# Fitting an antibody to the aromatic face of a YdhG-like protein

A surface that mixes exposed aromatic rings with lysines and backbone polar groups poses a chemical problem: a binder has to cover the greasy parts while finding partners for the polar atoms it removes from water. Here an antibody Fv meets such a site on the strands and loops of a YdhG-like domain-containing protein from the Terrabacteria group.

Target sequence: MPAQKKLSTVDEYIQSFPKEVQNALGKIRRTLHKAVPGAVETISYGIPCLKVDSRYLVYFAGWKNHISLYPIPSGTPAYRKKIADYVAGKGTLKFPLTESIPLDIVEDTVKLLLKDKKGALY

Starting antibody: VH: QVQLVQSGAEVKKPGASVKVSCRASGYTFTIYAIHWVRQAPGQGLEWMGWSDPNNGETNYTQKFQGRVTLTTDTSINTAYMELSRLRPDDTAVYYCARLFYGETLTFTFDPWGQGTLVTVSS VL: QSVLTQPPSASGSPGQSVTISCTGTSNVIGSPAGISWYQHHPGKAPKLMIYEDSKRPSGVPDRFSGSKSGNTASLTVSGLQAEDEADYYCNSEPSDHIWVFGGGTKLTVL

Computed backbone of the complex, before any changes:
Amino acid sequence: MPAQKKLSTVDEYIQSFPKEVQNALGKIRRTLHKAVPGAVETISYGIPCLKVDSRYLVYFAGWKNHISLYPIPSGTPAYRKKIADYVAGKGTLKFPLTESIPLDIVEDTVKLLLKDKKGALY
Amino acid sequence: QVQLVQSGAEVKKPGASVKVSCRASGYTFTIYAIHWVRQAPGQGLEWMGWSDPNNGETNYTQKFQGRVTLTTDTSINTAYMELSRLRPDDTAVYYCARLFYGETLTFTFDPWGQGTLVTVSS
Amino acid sequence: QSVLTQPPSASGSPGQSVTISCTGTSNVIGSPAGISWYQHHPGKAPKLMIYEDSKRPSGVPDRFSGSKSGNTASLTVSGLQAEDEADYYCNSEPSDHIWVFGGGTKLTVL
């Protein structure tokens, strides 16, 4: 007998939101998968996460008025300038739903996360 | 009101097992992982591991590998820590804690259970 | 032996300020989620005092403050009161899904 609804998959997580948020999450999801072929989806910390080689690589989440992406990688001064208006807290990129989601930033972020790991992957 | 309520104190002999329960209320149980932390007499807090009620994933320190089993039952909003092959130096107060995170994914242990004293003596 | 090093004890008189240090490597102290601090009175559950290096949860008095410089995080307790006598632990997530507490500091109010 269920005590509460489980959100065990990224599909279930996304479907729990209003349509506008679903569409935004879908754009993020597709962009991340395109940038990281072979990534595996999971729910971690209660939110969508992509894993590669058992490594928790990138998280994204829906909120009432924005989408978030975690964590912020190390990057060049150019990248840091590019993301400056979206930084929230110490490790969060926050994309307002009132604006187009900057999918180029999403792509750049996950590619940097692939490189920017404590200790090199290779 | 968000709270974690743990099962009562246990007295065990060396070689036995103990299973401590941690019942959650006041929030959606499947969103946040439950962590286990212990404190032996005269010692500091020692992080043991976590279980994710959303998907059943677990992680724990190498020290407890092979002896600890962390589980959840989402039908009754309860997490369990089972520690087997008990030794006298497993005598400790065992705490459960919710790993809370908000929009910026800032991780805090809040709330904590009241603690469960497990005494292992011959 | 913890990867977060705290002094085992600290003390001060009522009304004074005490600072408790928490030192580690750059990845441990520089964890993206920041450093949290927990107060632990014997026989009670630990209580969150500081998160994200310097933020206070609702209900924690502003005489508790946190800071970070280099590879050292610090908890400062000003205007010491008898009730502040407790153990204090820093906490970090040094790698994916692994948490560590500092060794703890016993604060005595003289």

All structures and binding outcomes here come from computation, not experiment. Each round mutates the template, meaning the best design so far. Antibody residues are marked heavy or light, and all others belong to the target. Numbering is sequential along each chain rather than following an antibody scheme.

## Round 1: heavy F29->L

Heavy F29, in CDR-H1, hydrogen-bonds through its backbone to target Q4. Leucine is predicted to boost binding greatly, and this design becomes the template.

The new residue only grazes Q4. Elsewhere, heavy W50 gains packing on target Y45 and heavy Y101 on I47 and W63, while two hydrogen bonds disappear. Any benefit is probably indirect, through a resettling of the interface.

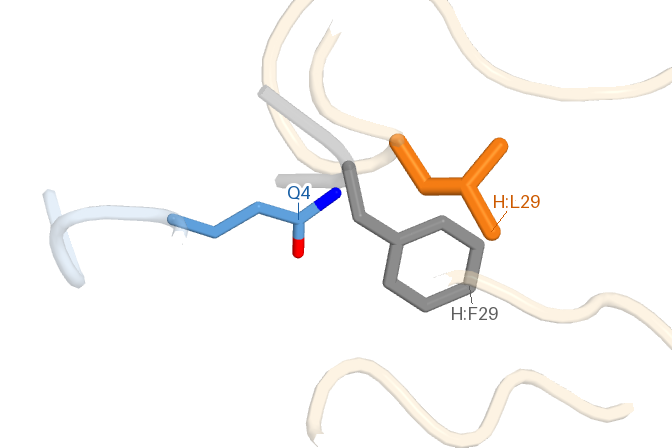
Heavy F29->L beside target Q4, with the old side chain gray, the new one orange and the target blue. Dashes in these pictures mark polar contacts in a single prediction; the text counts only contacts that most of the models share.

## Round 2: heavy L105->K

Heavy L105, in CDR-H3, nestles among target I47, S68, Y70 and T92. With lysine, predicted affinity falls sharply, so leucine stays.

Lysine retains only a glancing contact with T92, and neighboring heavy T104 loses its backbone hydrogen bond to that residue. The likely cause is the cost of burying a charge where a branched hydrocarbon fits.

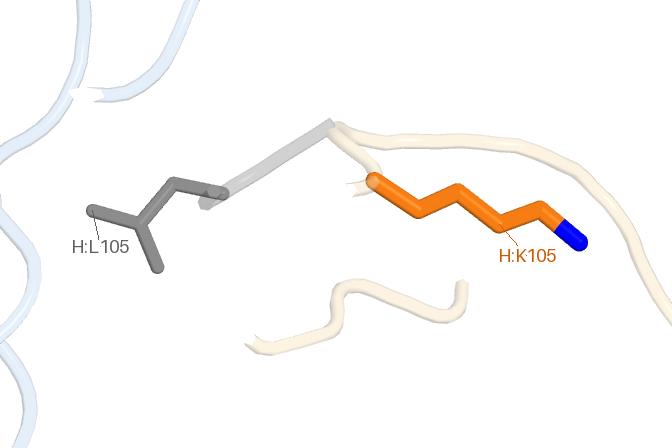
Heavy L105->K, with the old binder laid onto the new pose and no target residue near enough to draw.

## Round 3: light A33->N and light D96->F

Light A33, in CDR-L1, makes a backbone hydrogen bond to target Y70. Light D96, in CDR-L3, lies against Y56, bonds to its backbone and forms a salt bridge with K117. The pair ranks higher, and both mutations enter the template.

Light F96 spreads across target Y56, L57, Y59, Y70 and P71, and its backbone bonds to Y122. Light N33 merely brushes Y70 and K90. Covering the aromatic patch plausibly outweighs the lost salt bridge, though neither mutation is tested alone.

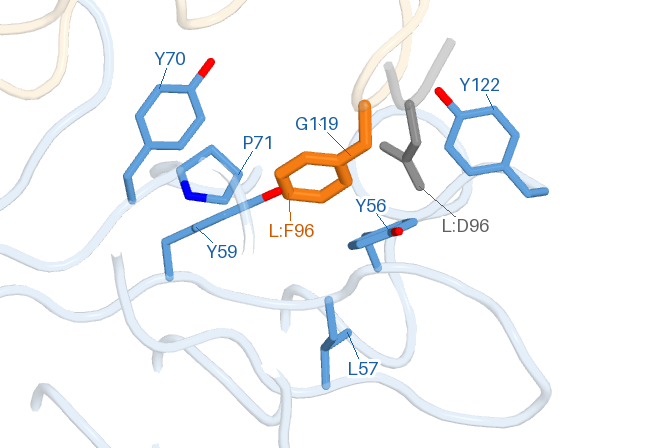
Light D96->F among target Y56, L57, Y59, Y70, P71 and Y122.

## Round 4: heavy Y101->F and light P32->A

Heavy Y101, in CDR-H3, touches target Y45, I47 and W63 and hydrogen-bonds to the Y45 backbone. Light P32, in CDR-L1, rests on Y70 and P71 and shares a backbone hydrogen bond with G91. Together the mutations are predicted to be damaging, and the template stands.

Heavy F101 loses both the bond and the packing with Y45, while light A32 lets go of P71. The missing hydroxyl, the smaller light-chain residue or both could be responsible.

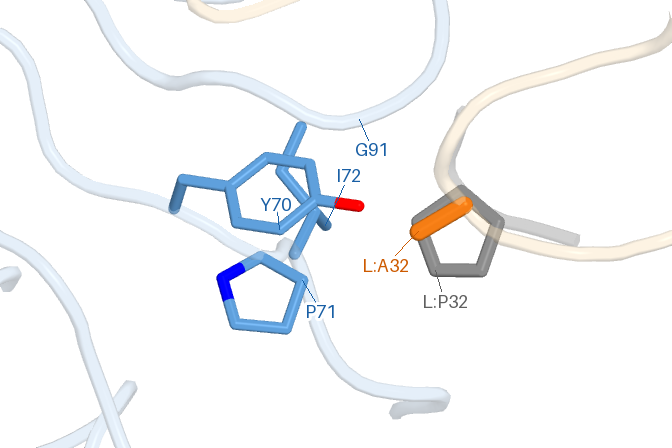
Light P32->A near target Y70, P71, I72 and G91.

## Round 5: heavy L29->F

Heavy L29 has no stable target contact in the current template. Restoring phenylalanine leaves the ranking about level, and leucine is retained.

The backbone bond to target Q4 returns, and heavy T30 adds another, but contacts from CDR-H2 to T42, I43 and K51 vanish. These changes may cancel. The large effect in round 1 therefore seems to depend on the surrounding sequence or the modelled pose.

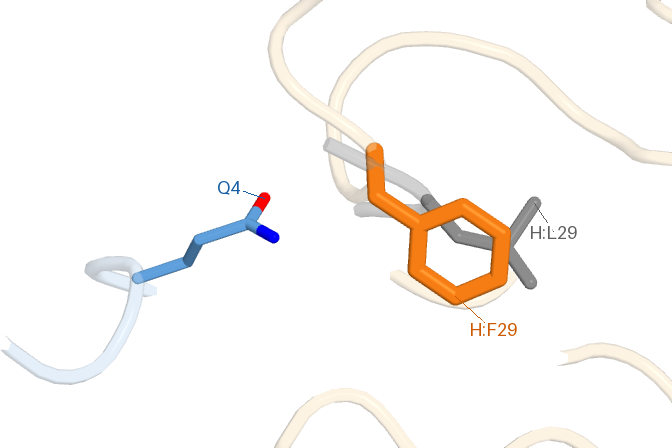
Heavy L29->F beside target Q4.

## Round 6: heavy E103->Q and light P32->V

Heavy E103, in CDR-H3, lies against target W63 and H66, with a backbone bond to S68. Light P32 contacts Y70, P71 and G91. This design ranks lower and is set aside.

Glutamine reproduces the glutamate's contacts, and valine keeps the packing but loses the G91 bond. Light K68 also ends up near target K90. Repulsion between these lysines may contribute, as may removing the glutamate's charge.

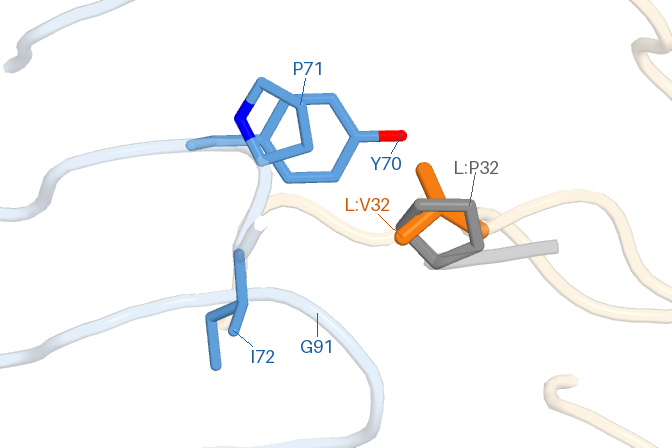
Light P32->V near target Y70, P71, I72 and G91.

## Round 7: heavy L105->Y and light N33->K

Heavy L105 sits among target I47, A61, S68, Y70 and T92, whereas light N33 hardly reaches Y70 and K90. The combination is predicted to diminish binding severely, leaving the template unchanged.

No reliable pose emerges, so new contacts cannot be assigned. Tyrosine may be too bulky for the leucine's niche, or lysine may repel K90, but both ideas are conjecture.

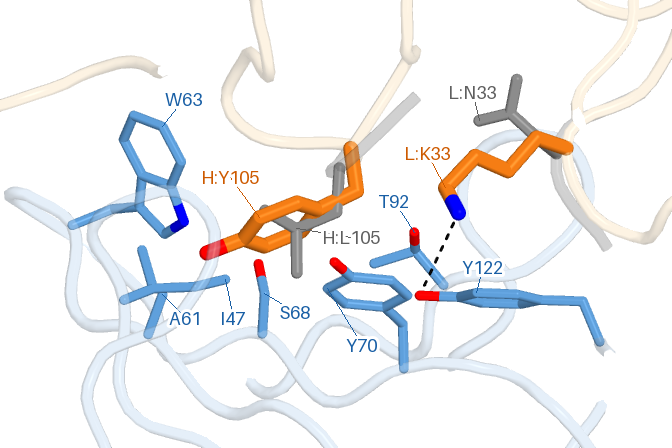
Heavy L105->Y and light N33->K with target I47, A61, W63, S68, Y70, T92 and Y122.

## Round 8: heavy N54->I and light P32->H

Heavy N54, in CDR-H2, touches target I43, and light P32 still meets Y70, P71 and G91. The mutations are predicted to be tolerated, with no clear gain, and are not carried forward.

Isoleucine contacts S8 and I43. Histidine stays on Y70 and P71 and bonds to the I72 backbone instead of G91. The light E93 bond to Y70 and light F96 packing on L57 disappear, as they do in rounds 4 and 6, so those losses alone are unlikely to explain the earlier drops.

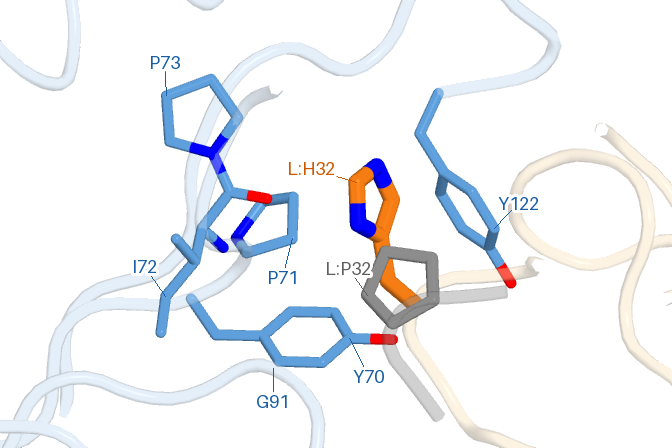
Light P32->H with target Y70, P71, I72, P73, G91 and Y122.

## Round 9: heavy F107->Y and light D53->I

Heavy F107, in CDR-H3, packs against target Y45 and Y70. Light D53, in CDR-L2, forms a salt bridge with K90. Predicted affinity falls steeply, and neither mutation is kept.

The modelled complex is too uncertain to read. Isoleucine cannot form a salt bridge and tyrosine adds a hydroxyl that needs room and a partner, so either could be costly.

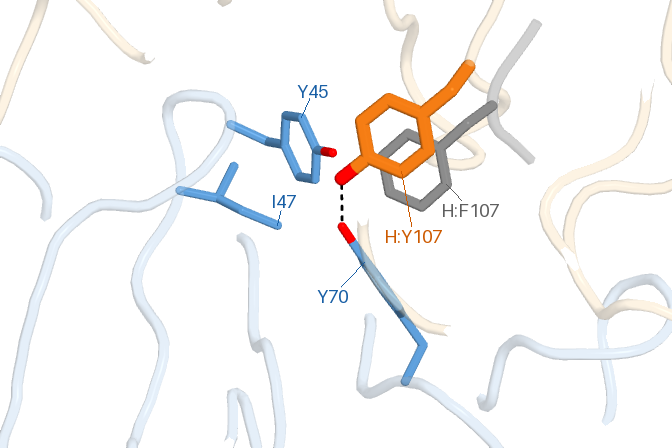
Heavy F107->Y with target Y45, I47 and Y70.

## Round 10: heavy I31->R and heavy F107->Y

Heavy I31, in CDR-H1, skims target Y45 and G46, while heavy F107 leans on Y45 and Y70. The result ranks far lower, so the template holds.

Both replacements keep similar contacts, and the mixed gains and losses elsewhere do not explain so large a drop. Heavy F107->Y now appears in two strongly disfavored designs, which casts suspicion on the hydroxyl without isolating it.

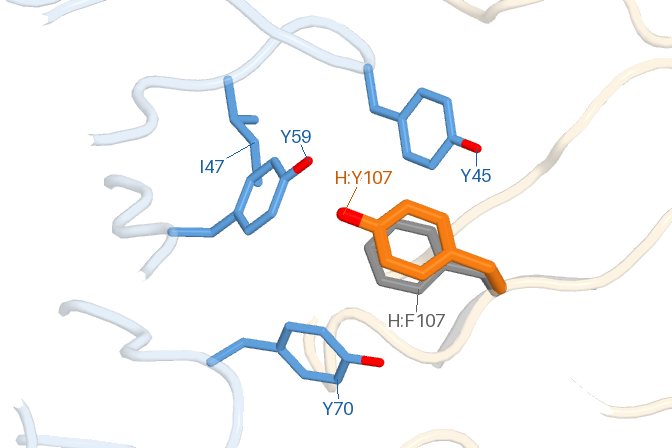
Heavy F107->Y with target Y45, I47, Y59 and Y70.

## Round 11: heavy E103->S and light H97->W

Heavy E103 contacts target W63, H66 and S68. Light H97, in CDR-L3, hydrogen-bonds to S44, Y45 and Y59 and lies against Y45 and Y56. This pair is predicted to diminish binding and is dropped.

Serine makes backbone bonds to W63, H66 and S68 but no longer packs against H66. Tryptophan covers Y45, Y56 and Y59 yet bonds only to Y59. Extra ring surface may not repay the histidine's lost hydrogen bonds, although serine could share the cost.

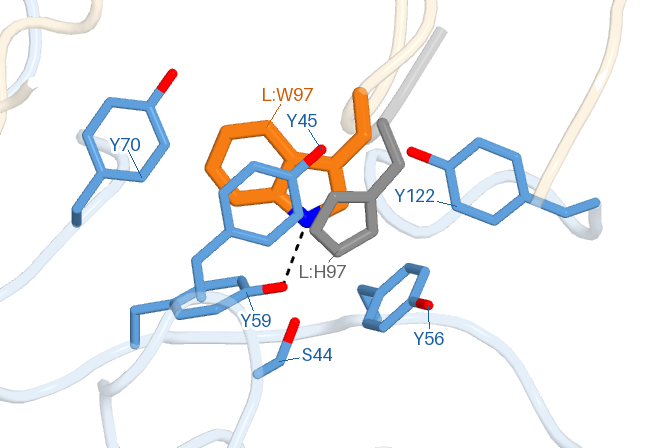
Light H97->W among target S44, Y45, Y56, Y59, Y70 and Y122.

## Round 12: heavy F107->L

Heavy F107, which touches target Y45 and Y70, is now mutated alone. Leucine ranks lower, and phenylalanine remains.

The smaller side chain makes no lasting target contact, suggesting that it takes a broad, flat ring to reach both tyrosines. Rounds 9 and 10 hint that this ring should also lack a hydroxyl.

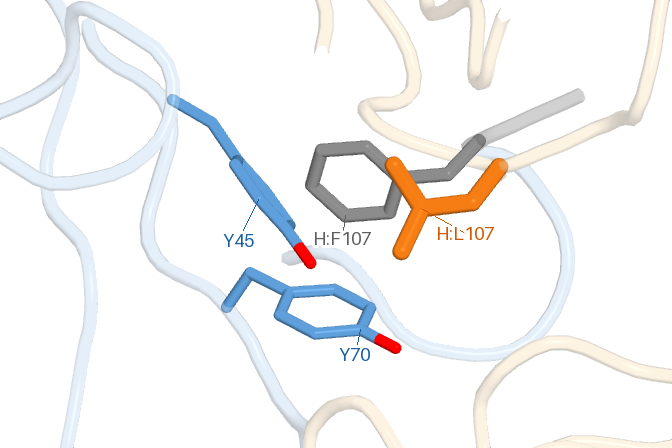
Heavy F107->L beside target Y45 and Y70.

## Round 13: heavy N59->F and light P57->A

Neither heavy N59, in CDR-H2, nor light P57, in CDR-L2, touches the target consistently. Mutating both is predicted to be advantageous, and the design becomes the template.

The new residues also lack stable contacts, and CDR-H2 loses interactions with target T42, I43 and K51. The contacts do not account for the gain; an indirect effect on loop shape is one possibility.

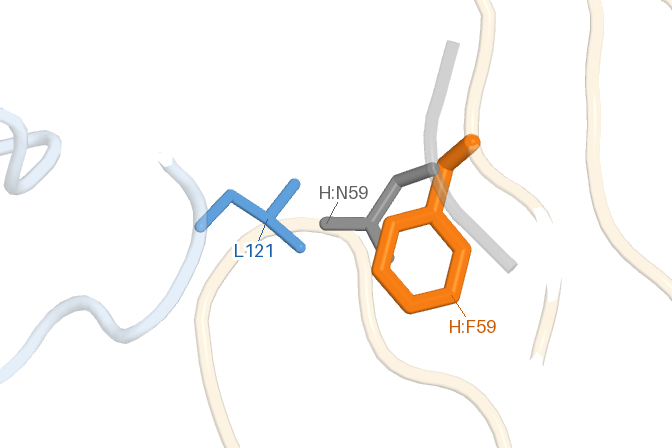
Heavy N59->F with target L121.

## Round 14: heavy E103->Q and light D53->N

Heavy E103 meets target W63, H66 and S68, and light D53 pairs with K90. Turning both acids into amides is predicted to be highly damaging, so the template keeps them.

Glutamine again preserves the local contacts, but asparagine loses the salt bridge and scarcely reaches K90. That lost charge pair is the most visible explanation, though every design replacing heavy E103 also ranks lower.

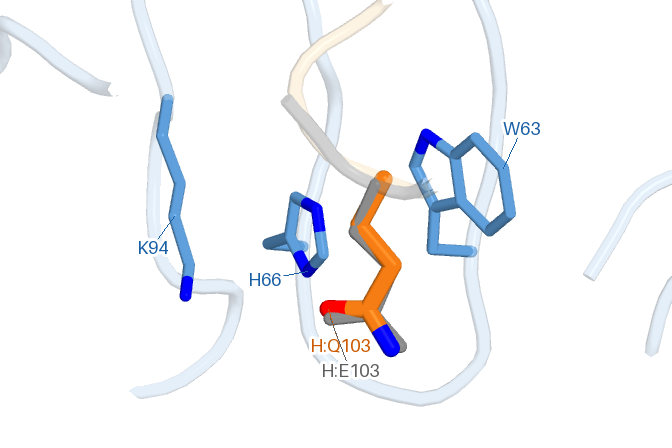
Heavy E103->Q near target W63, H66 and K94.

## The best design

The round 13 design is the best overall and ranks far higher than the start. It carries heavy F29->L and N59->F with light A33->N, P57->A and D96->F, and its interface is predicted with confidence.

Final antibody: VH: QVQLVQSGAEVKKPGASVKVSCRASGYTLTIYAIHWVRQAPGQGLEWMGWSDPNNGETFYTQKFQGRVTLTTDTSINTAYMELSRLRPDDTAVYYCARLFYGETLTFTFDPWGQGTLVTVSS VL: QSVLTQPPSASGSPGQSVTISCTGTSNVIGSPNGISWYQHHPGKAPKLMIYEDSKRASGVPDRFSGSKSGNTASLTVSGLQAEDEADYYCNSEPSFHIWVFGGGTKLTVL

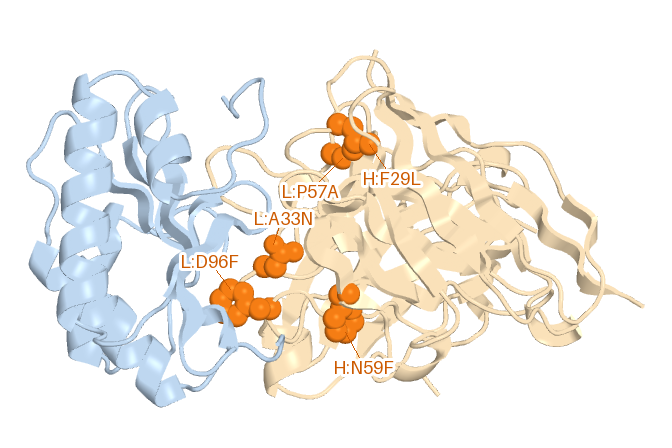
The final complex, with the target pale blue, the binder pale orange and the side chains that differ from the start as orange spheres.

## What this target wants

The predictions favor nonpolar cover from CDR-H3 and CDR-L3 around target Y45 and Y70. Single mutations support leucine at heavy 105, against I47, A61, S68 and Y70, and phenylalanine at heavy 107, spanning both tyrosines. A paired change supports phenylalanine at light 96, over the patch around Y56 and Y59.

Around this core, the predictions favor specific polar groups, though all of that evidence comes from paired mutations. Heavy Y101 bonds to the Y45 backbone, light H97 bonds to S44 and Y59, heavy E103 lies by W63 and H66, and light D53 offers a negative charge to K90. Heavy 29, heavy 54 and light 32 appear more permissive, each accepting an alternative in at least one setting.

The changes to avoid, as modelled, are a positive charge at heavy 105 and a smaller aliphatic residue at heavy 107. With less certainty, the predictions also disfavor tyrosine at either position and removal of the acid facing K90.